# Fitting an antibody to a strand of a small bacterial protein

The target is a protein, or possibly one domain of a protein, encoded by the extrachromosomal DNA RGI00060 of an uncultured bacterium. Its binding site centers on a beta strand that mixes acidic and hydrophobic side chains. Nothing here is measured in a laboratory: every structure and every effect on binding is a computed prediction.

Target sequence: MENNSFNYEIVEHIGTLKQAGNITTELNIISFNGGEPKYDLRKWDKPANRMYKGISLSKEEIKTLKDLLNEIKL

Starting antibody Fv: VH: EVQLVQSGAEVKKPGESLKISCKGSGYKISRYAPGWVRQMPGEGLEWLGIIITYYDETKYSPSFQGQVTISVDKSINTAYLHWSSLKASDTAMYFCARATIRISGSDIAFHIKNPWGQGTLVTVSS VL: EIQMTQSPSTLSASVGDRVTITCRASQSVSNWLAWYQQKPGKAPKLLIYKASTLESGVPSRFSASGSGTEFTLTISGLQPDDFATYYCQQEYYSDIAFGQGTKVEIK

Structure prediction before any mutation:
């Protein structure tokens, strides 16, 4: 890895689930270090745009999550 | 599928204000970083600026800082380029496009995506 | 302030020719370089990103290579649709910069 060069591309900002002060919970499509884009559910520290806790899901995983969520009465 | 449709050509006089638009379809402008590129007659491409809609952050080219305003109206999926006082040197073709951002530490870079808008010709003459 | 310099400024070619356009950056942009095609009166179209990756729908006669400060775009077997102006653009720094363009004209 060149130059301590962690990087990511926000391929699509799908939306913000919640904002609480400087912390947002967001769903994005992210490519990490030029990798295949994945769905990323994550908290962020604004305005620094620092990644906090999150999980990246494959397209197959997000599709399964969608089906499971549709089964839940909210 | 994805389309960016710009407002029609404009003929203006120096000192007049102008706001041109770029309406997106097939995607949500709130998910991307819309921006503007100028092409003066017979010349190459110059970027003006980009607004990262979801960060509420605008980056202008130093050459255009303070000369134009870039904004977004998410409710109608439209980006704008606005002059408060046009100059004859503003005569050009103006294109809109959308970008994604890449982040490395504190550095941000932009990746411009297809398609672009069709262009808006702005003519400013006395 | 990064400068992107293309050569040649204009080239004349015939259908079927192999043409090569070069782009030089004043400082390294790694492999973060894009190529665009623009026809008169039309918007630019992204052809290649990340130095060598073809955008979806771009014909395979287009190819590109390079890294650092030196980049090339090659059209193998020039077609009538390829007569246009081509621009390089760096994607490494936040200050977006285009090359001045290379016009490919029919001979």
């Amino acid at each position: 890895m060149e130059n301590n060069s962690f990087n990511y591309e926000i391929v699509e900002h799908i939306g913000t689930l919640k904002q609480a002060g400087n912390i947002t919970t967001e769903l994005n499509i992210i490519s990490f270090n030029g990798g295949e884009p994945k769905y990323d559910l994550r908290k962020w520290d604004k305005p620094a745009n620092r990644m906090y806790k999150g999980i990246s899901l494959s397209k197959e995983e997000i599709k399964t999550l969608k089906d499971l969520l549709n089964e839940i009465k909210l | 599928e994805v389309q960016l449709v710009q407002s029609g050509a404009e003929v203006k006089k120096p000192g007049e204000s102008l706001k041109i638009s770029c309406k997106g379809s097939g995607y949500k402008i709130s998910r991307y970083a819309p921006g503007w590129v100028r092409q003066m007659p017979g010349e190459g491409l110059e970027w003006l600026g980009i607004i990262i809609t979801y960060y509420d952050e605008t980056k202008y080219s130093p050459s255009f800082q303070g000369q134009v305003t870039i904004s977004v109206d998410k409710s109608i999926n439209t980006a704008y380029l606005h002059w408060s006082s046009l100059k004859a040197s503003d005569t050009a073709m103006y294109f809109c496009a959308r970008a994604t951002i890449r982040i490395s530490g504190s550095d941000i870079a932009f990746h411009i995506k297809n398609p672009w808008g069709q262009g808006t010709l702005v003519t400013v003459s006395s | 302030e990064i400068q992107m310099t293309q050569s040649p400024s204009t080239l004349s070619a015939s259908v079927g020719d192999r043409v090569t356009i070069t782009c030089r950056a004043s400082q390294s942009v790694s492999n973060w370089l894009a190529w665009y095609q623009q026809k008169p009166g039309k918007a630019p179209k992204l052809l290649i990103y990340k130095a060598s990756t073809l955008e979806s729908g771009v014909p395979s006669r287009f190819s590109a290579s390079g890294s650092g400060t030196e980049f090339t775009l090659t059209i193998s077997g020039l077609q009538p649709d390829d007569f246009a102006t081509y621009y390089c653009q760096q994607e490494y720094y936040s200050d977006i910069a285009f090359g001045q363009g290379t016009k490919v004209e029919i001979k």

Antibody residues carry the label VH or VL and are numbered sequentially along each chain. All other residues belong to the target.

In the starting model, CDR-H3 lies alongside the strand, with VH Ile101 and VH Ile103 making backbone hydrogen bonds to target Ile10 and Tyr8. VH Lys113 forms a salt bridge with target Glu9, as VH Arg31 does with target Glu12. Each candidate is compared with the baseline, the best design so far.

## CDR-L1 and the VH loops

What happens when VL S28D puts a negative charge in CDR-L1? The change is predicted to be neutral, and the baseline stays. Neither serine nor aspartate has a steady target partner, which probably explains the indifference. Elsewhere, VH Tyr32 gains a hydrogen bond to target Glu12 without evident benefit.

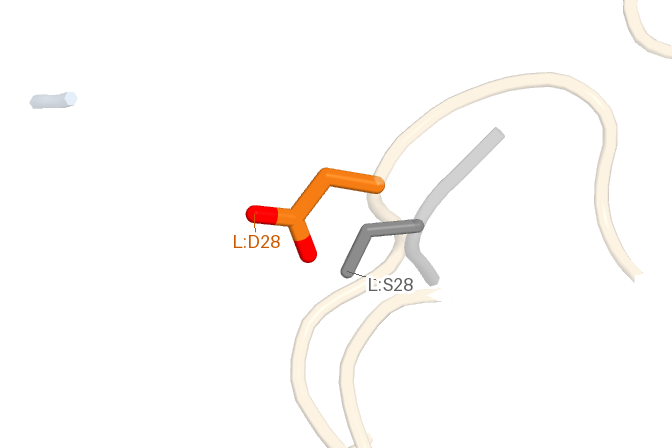
VL S28D is shown with the old side chain gray and the new one orange; target residues, blue in these close-ups, are too distant to appear here. Here and below, any dashes link polar atoms that lie close in one sampled model; the text goes by what most predictions agree on, which may be fewer bonds.

How does the antibody respond to VH R31Y, Y54L and I101V together? Predicted binding is far weaker. In the baseline, VH Arg31 pairs with target Glu12, VH Tyr54 rests against Ile10 and His13, and VH Ile101 also meets Ile10. The candidate cannot be placed reliably, so its contacts are unknown. Removing a charge while shrinking two packing side chains is a plausible cause, but the blame cannot be divided.

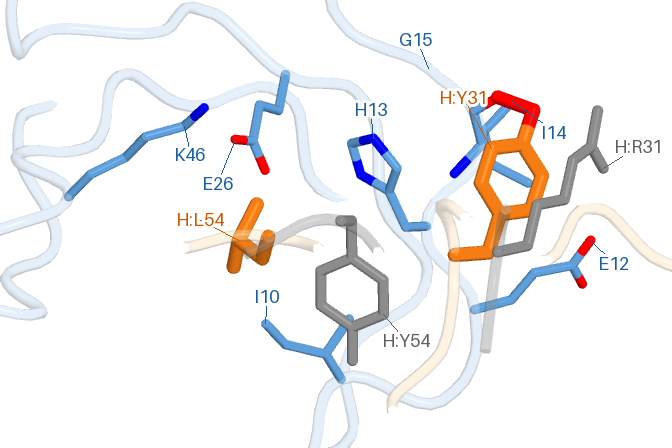
VH R31Y and Y54L are shown with target residues including Ile10, Glu12, His13 and Ile14.

What about VH Y55F, which removes only a hydroxyl from CDR-H2? It comes out behind in the prediction. Tyrosine lies against target Lys46 and Asn49, whereas phenylalanine merely grazes them, and a new contact between VH Ser104 and target Asn7 does not compensate. This polar patch seems to suit a ring with a polar tip.

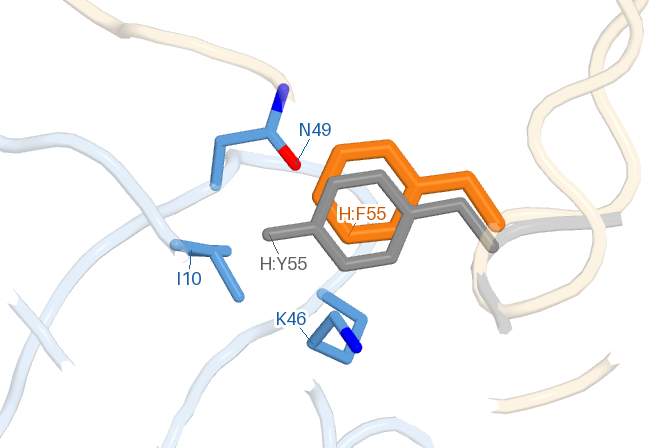
VH Y55F is shown with target Ile10, Lys46 and Asn49.

Suppose CDR-H1 receives VH R31F alone? Predicted affinity decreases sharply. Arginine stretches along target Glu12, His13 and Ile14, pairing with the glutamate and making a backbone hydrogen bond to the histidine. With phenylalanine, no dependable bound arrangement emerges. A rigid, uncharged ring is probably a poor substitute for a flexible cation beside an acid.

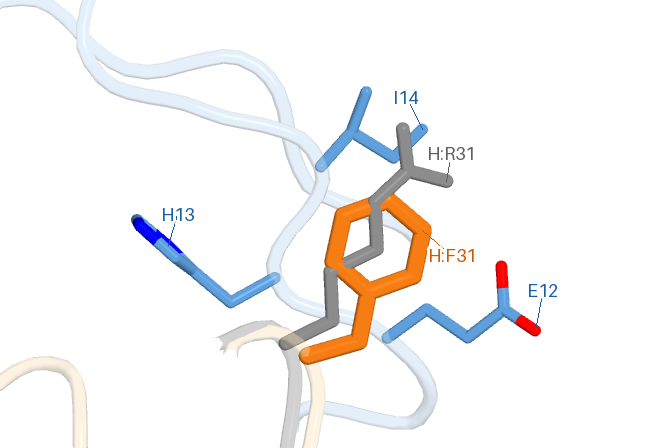
VH R31F is shown with target Glu12, His13 and Ile14.

What does VH I101M, one hydrophobic residue for another, do in CDR-H3? It is predicted to be deleterious. Methionine keeps the backbone hydrogen bond to target Ile10 but loses the packing against it, while VH Tyr32 gains a hydrogen bond to Glu12. Isoleucine's beta-branched shape favors an extended backbone and may fit this strand pairing better.

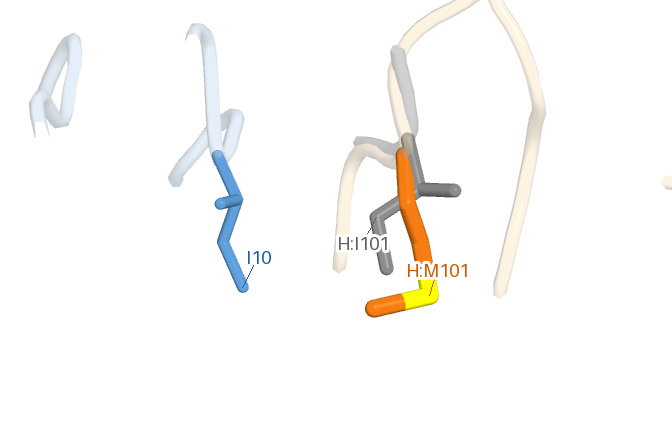
VH I101M is shown with target Ile10.

And exchanging rings further along that loop, with VH H111F? This candidate falls far behind in the prediction. Histidine sits against target Glu9, while the phenylalanine version has no trustworthy placement. The likely lesson is that a carboxylate prefers a polar neighbor to a hydrocarbon ring.

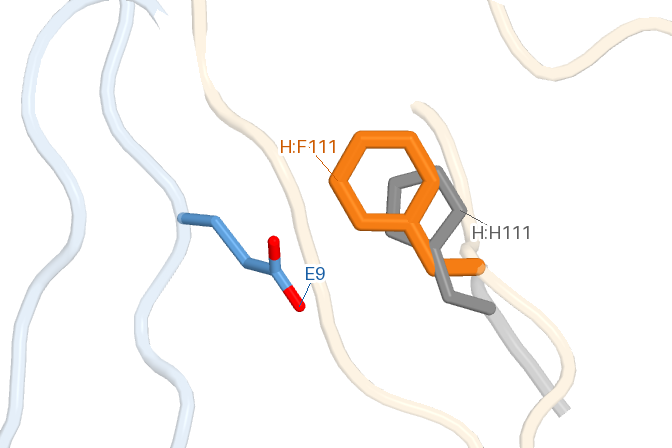
VH H111F is shown with target Glu9.

## The VL loops and CDR-H1

What if VL S28D is combined with VL Y92N and I96V in CDR-L3? Predicted binding is stronger, and all three changes enter the baseline. None of the original residues touches the target steadily, and of the replacements only VL Asp28 brushes it, at Asn3. Elsewhere, VH Ser104 settles against target Asn7 and VL Lys50 hydrogen-bonds to the Gly34 backbone. Smaller CDR-L3 side chains may let nearby loops adjust, but no single change can be credited.

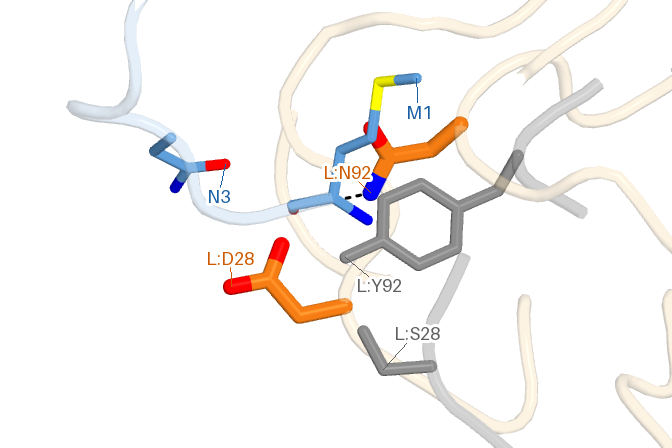
VL Y92N and S28D are shown with target Met1 and Asn3.

How does VH R31Q, polar but uncharged, fare? Predicted affinity decreases. Glutamine preserves the packing against target Glu12 and His13 and the backbone bond to His13, but an ordinary hydrogen bond replaces the salt bridge. VH Tyr55 also loses touch with Asn49. With so much else preserved, the charge itself appears to matter.

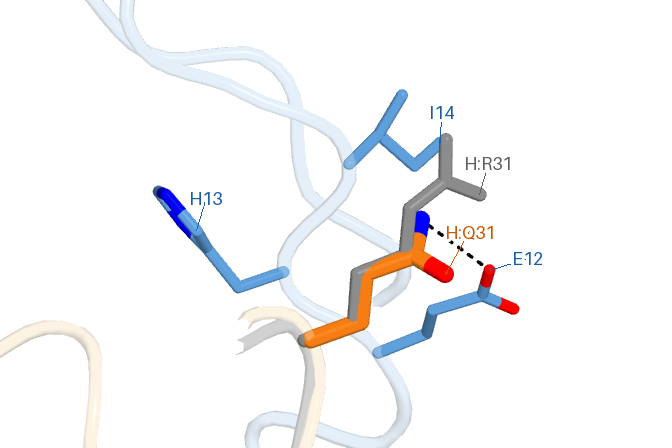
VH R31Q is shown with target Glu12, His13 and Ile14.

What follows when VH A33P introduces a proline into CDR-H1? The candidate comes out ahead in the prediction and becomes the baseline. Neither residue makes steady target contact, but nearby VH Arg31 gains a hydrogen bond to the backbone of target Ile14. Proline restricts backbone motion, so it may hold the loop in a useful shape.

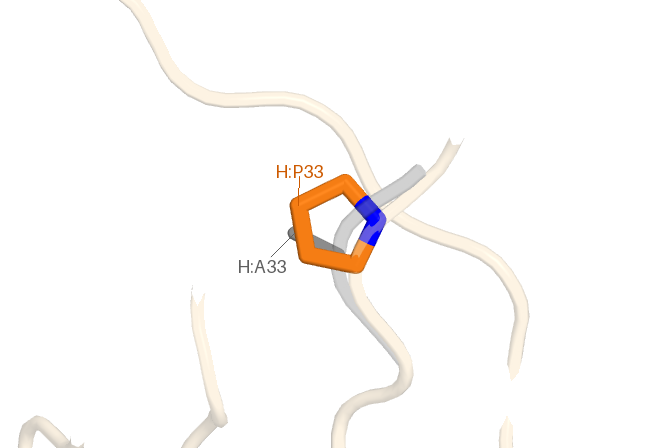
VH A33P is shown, with no target residue close enough to draw.

Does removing a methyl group in CDR-L2, through VL T53S, matter? Predicted binding is about the same, and threonine stays. Neither side chain engages the target consistently, so there seems little to gain or lose.

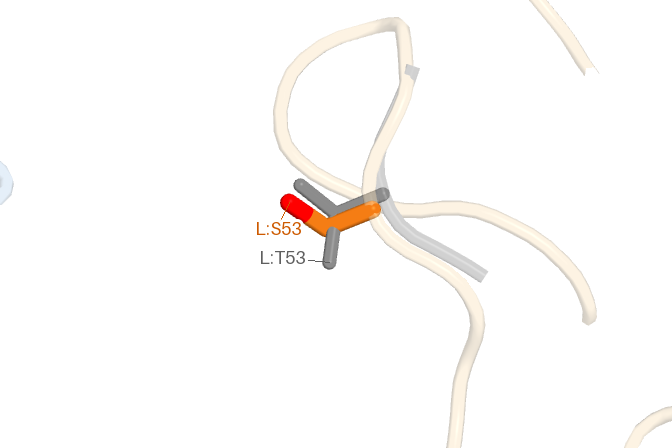
VL T53S is shown, with no target residue within drawing range.

## CDR-H3, CDR-H1 and their surroundings

What comes of VH I101H together with VL S30N and E55Q? The set is predicted to be strongly deleterious. Histidine retains both the backbone bond and the packing with target Ile10, and the VL positions, in CDR-L1 and CDR-L2, lack steady contacts before and after. VH Arg31 loses its bond to Ile14, and VH Ser104 leaves Asn7. A polar ring may suit hydrophobic Ile10 poorly, but the contacts do not clearly explain so large a drop.

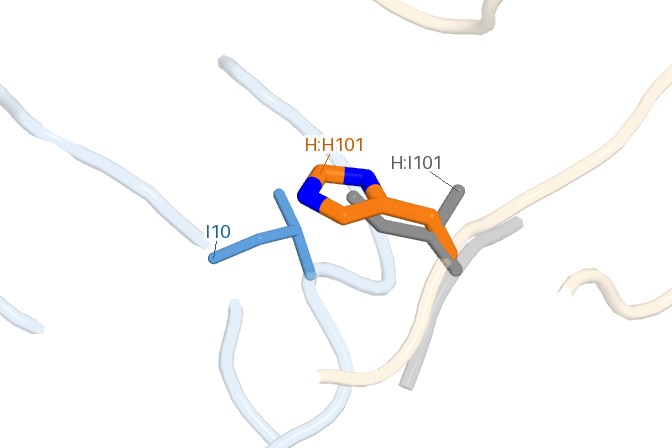
VH I101H is shown with target Ile10.

What happens when VH P34V takes the original proline out of CDR-H1? Predicted affinity increases, and valine is carried forward. The position has no steady target contact either way. However, VH Tyr55 leaves target Asn49 and now packs against and hydrogen-bonds to Glu26, while VH Asp107 reaches Met1. VH Arg31 gives up its bond to the Ile14 backbone. The benefit looks indirect, perhaps because valine changes how the loops sit.

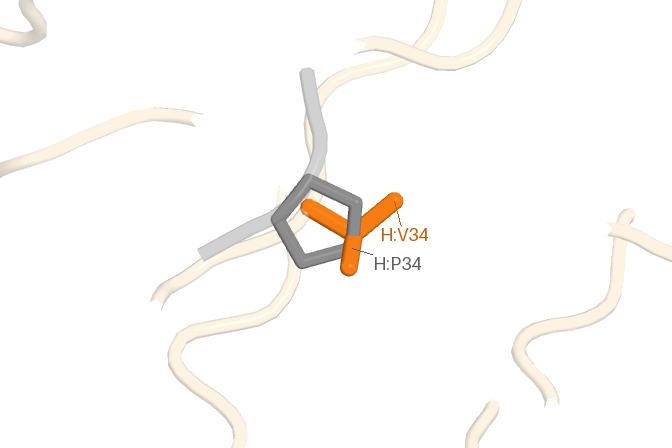
VH P34V is shown, with no target residue near enough to appear.

How does the same loop take VH Y32I? The change is predicted to be neutral and is not kept. Isoleucine still rests against target Glu12 but lacks tyrosine's hydrogen bond. VL Trp32 gains contact with Gly34, and VH Ile101 loses its packing against Ile10. These shifts may offset one another, or each may matter little.

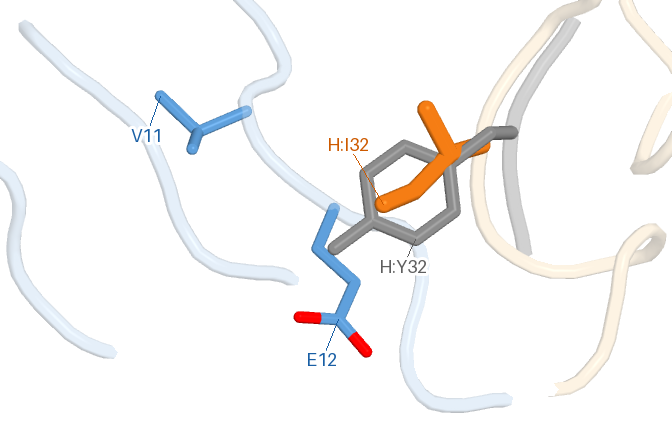
VH Y32I is shown with target Val11 and Glu12.

What about VH D107T, which removes a charge from CDR-H3? Predicted affinity is essentially unchanged, so aspartate remains. Threonine loses the contact with target Met1, suggesting that touching this chain end contributes little.

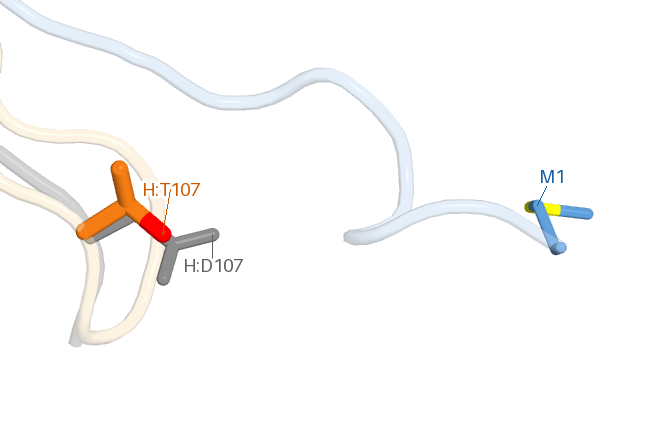
VH D107T is shown with target Met1.

Where do VH R31K, Y55F and T100A lead? Together they make predicted binding much weaker. VH Lys31 stays against target Glu12 and His13 and bonds to the Ile14 backbone, yet forms no salt bridge despite its charge. VH Phe55 exchanges Glu26 and Lys46 for Ile10 and Asn49, losing the hydrogen bond. VH Ala100 still touches Glu9 but lacks threonine's hydrogen bond to it and its packing against Val11. VH Ile101 also loses packing with Ile10, while VL Asn92 gains a bond to the Met1 backbone. The lost polar links to the glutamates offer a likely collective explanation.

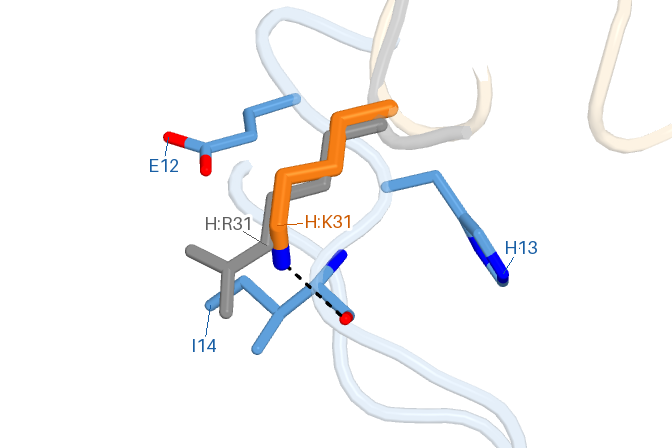
VH R31K is shown with target Glu12, His13 and Ile14.

What is the effect of VH S30N, T100D and I101L? Predicted affinity decreases steeply. In the baseline, VH Ser30 only skims target His13, whereas VH Thr100 and Ile101 hold the strand from Glu9 to Val11. The candidate's placement is too uncertain to give contacts. Aspartate could repel Glu9 and leucine lacks beta branching, but neither effect is isolated.

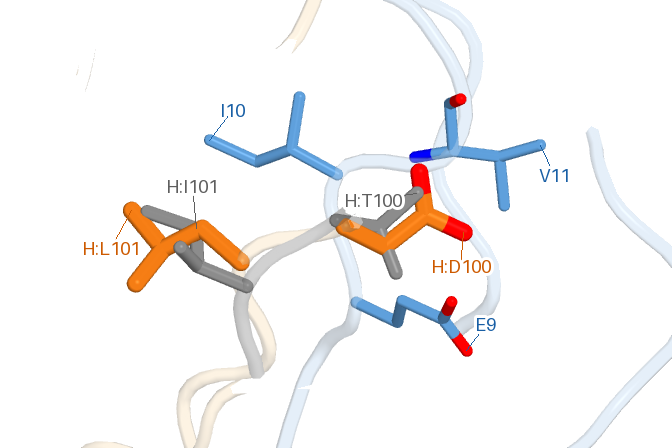
VH I101L and T100D are shown with target Glu9, Ile10 and Val11, with the candidate laid onto the baseline's pose.

## CDR-L3 and the VH side chains facing charged residues

What does a larger ring in CDR-L3, VL Y93W, do? It comes out level in the prediction, and the baseline stands. Tyrosine has only a glancing contact with target Met1 and tryptophan has no steady one, consistent with a peripheral position.

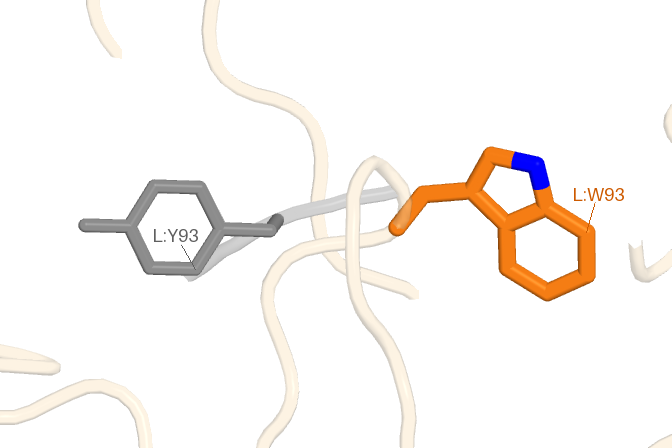
VL Y93W is shown with the old binder laid onto the new pose and no target residue close enough to draw.

How do VH Y32L, E57Q and K113H perform together? They are predicted to be deleterious. VH Leu32 touches target Glu12 without hydrogen-bonding to it. In CDR-H2, VH Gln57 loses glutamate's salt bridge to Lys46, and in CDR-H3, VH His113 scarcely reaches Glu9, lysine's former salt-bridge partner. VH Arg31 also loses contact with Ile14, and VH Asp107 with Met1. Since isoleucine is tolerated at VH position 32, the lost charge pairs are the likelier cause, though neither is tested alone.

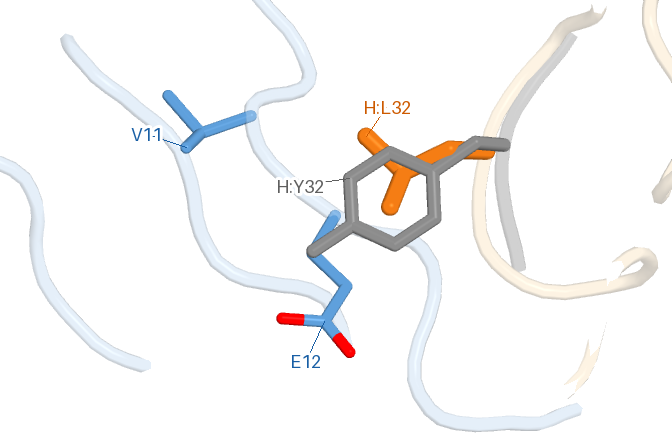
VH Y32L is shown with target Val11 and Glu12.

## The whole interface

The best design is the baseline established by VH P34V, which also carries VH A33P and VL S28D, Y92N and I96V. Its predicted binding is far stronger than that of the starting antibody, and its interface is modelled with confidence.

Final sequence: VH: EVQLVQSGAEVKKPGESLKISCKGSGYKISRYPVGWVRQMPGEGLEWLGIIITYYDETKYSPSFQGQVTISVDKSINTAYLHWSSLKASDTAMYFCARATIRISGSDIAFHIKNPWGQGTLVTVSS VL: EIQMTQSPSTLSASVGDRVTITCRASQDVSNWLAWYQQKPGKAPKLLIYKASTLESGVPSRFSASGSGTEFTLTISGLQPDDFATYYCQQENYSDVAFGQGTKVEIK

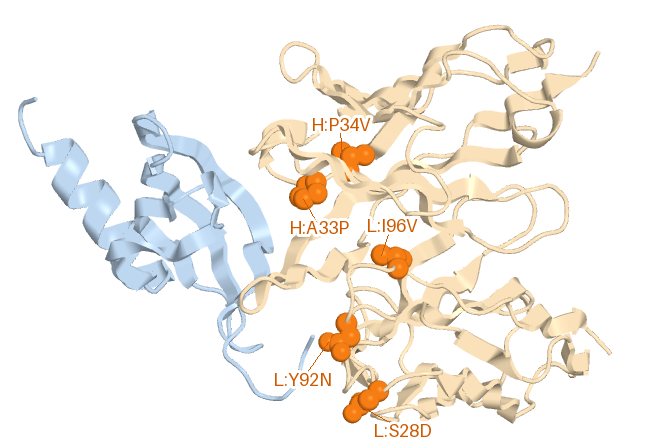
The whole final complex is shown with the target pale blue, the antibody pale orange and the side chains that differ from the start as orange spheres.

So what does this target want? The predictions favor a CDR-H3 that pairs backbone to backbone with target Tyr8 and Ile10, here through VH Ile103 and Ile101, with isoleucine preferred over methionine at the latter. VH Ser104 extends that contact along target Ser5 to Asn7, VH Tyr54 covers Ile10 and His13, and VL Lys50 reaches the Gly34 backbone.

Around this core, they favor polar or oppositely charged partners for the target's charges: VH Arg31 for Glu12; VH Thr100, His111 and Lys113 for Glu9; VH Tyr55 for Glu26; and VH Glu57 for Lys46. Single changes support VH Arg31, Tyr55 and His111, while the evidence for the others comes from combinations.

The predicted gains come from positions with little or no target contact, which probably shape the loops, so those are worth exploring. The predictions argue against removing the charge at VH 31, dropping the hydroxyl at VH 55, or placing a nonpolar ring at VH 31 or VH 111 beside the target's glutamates.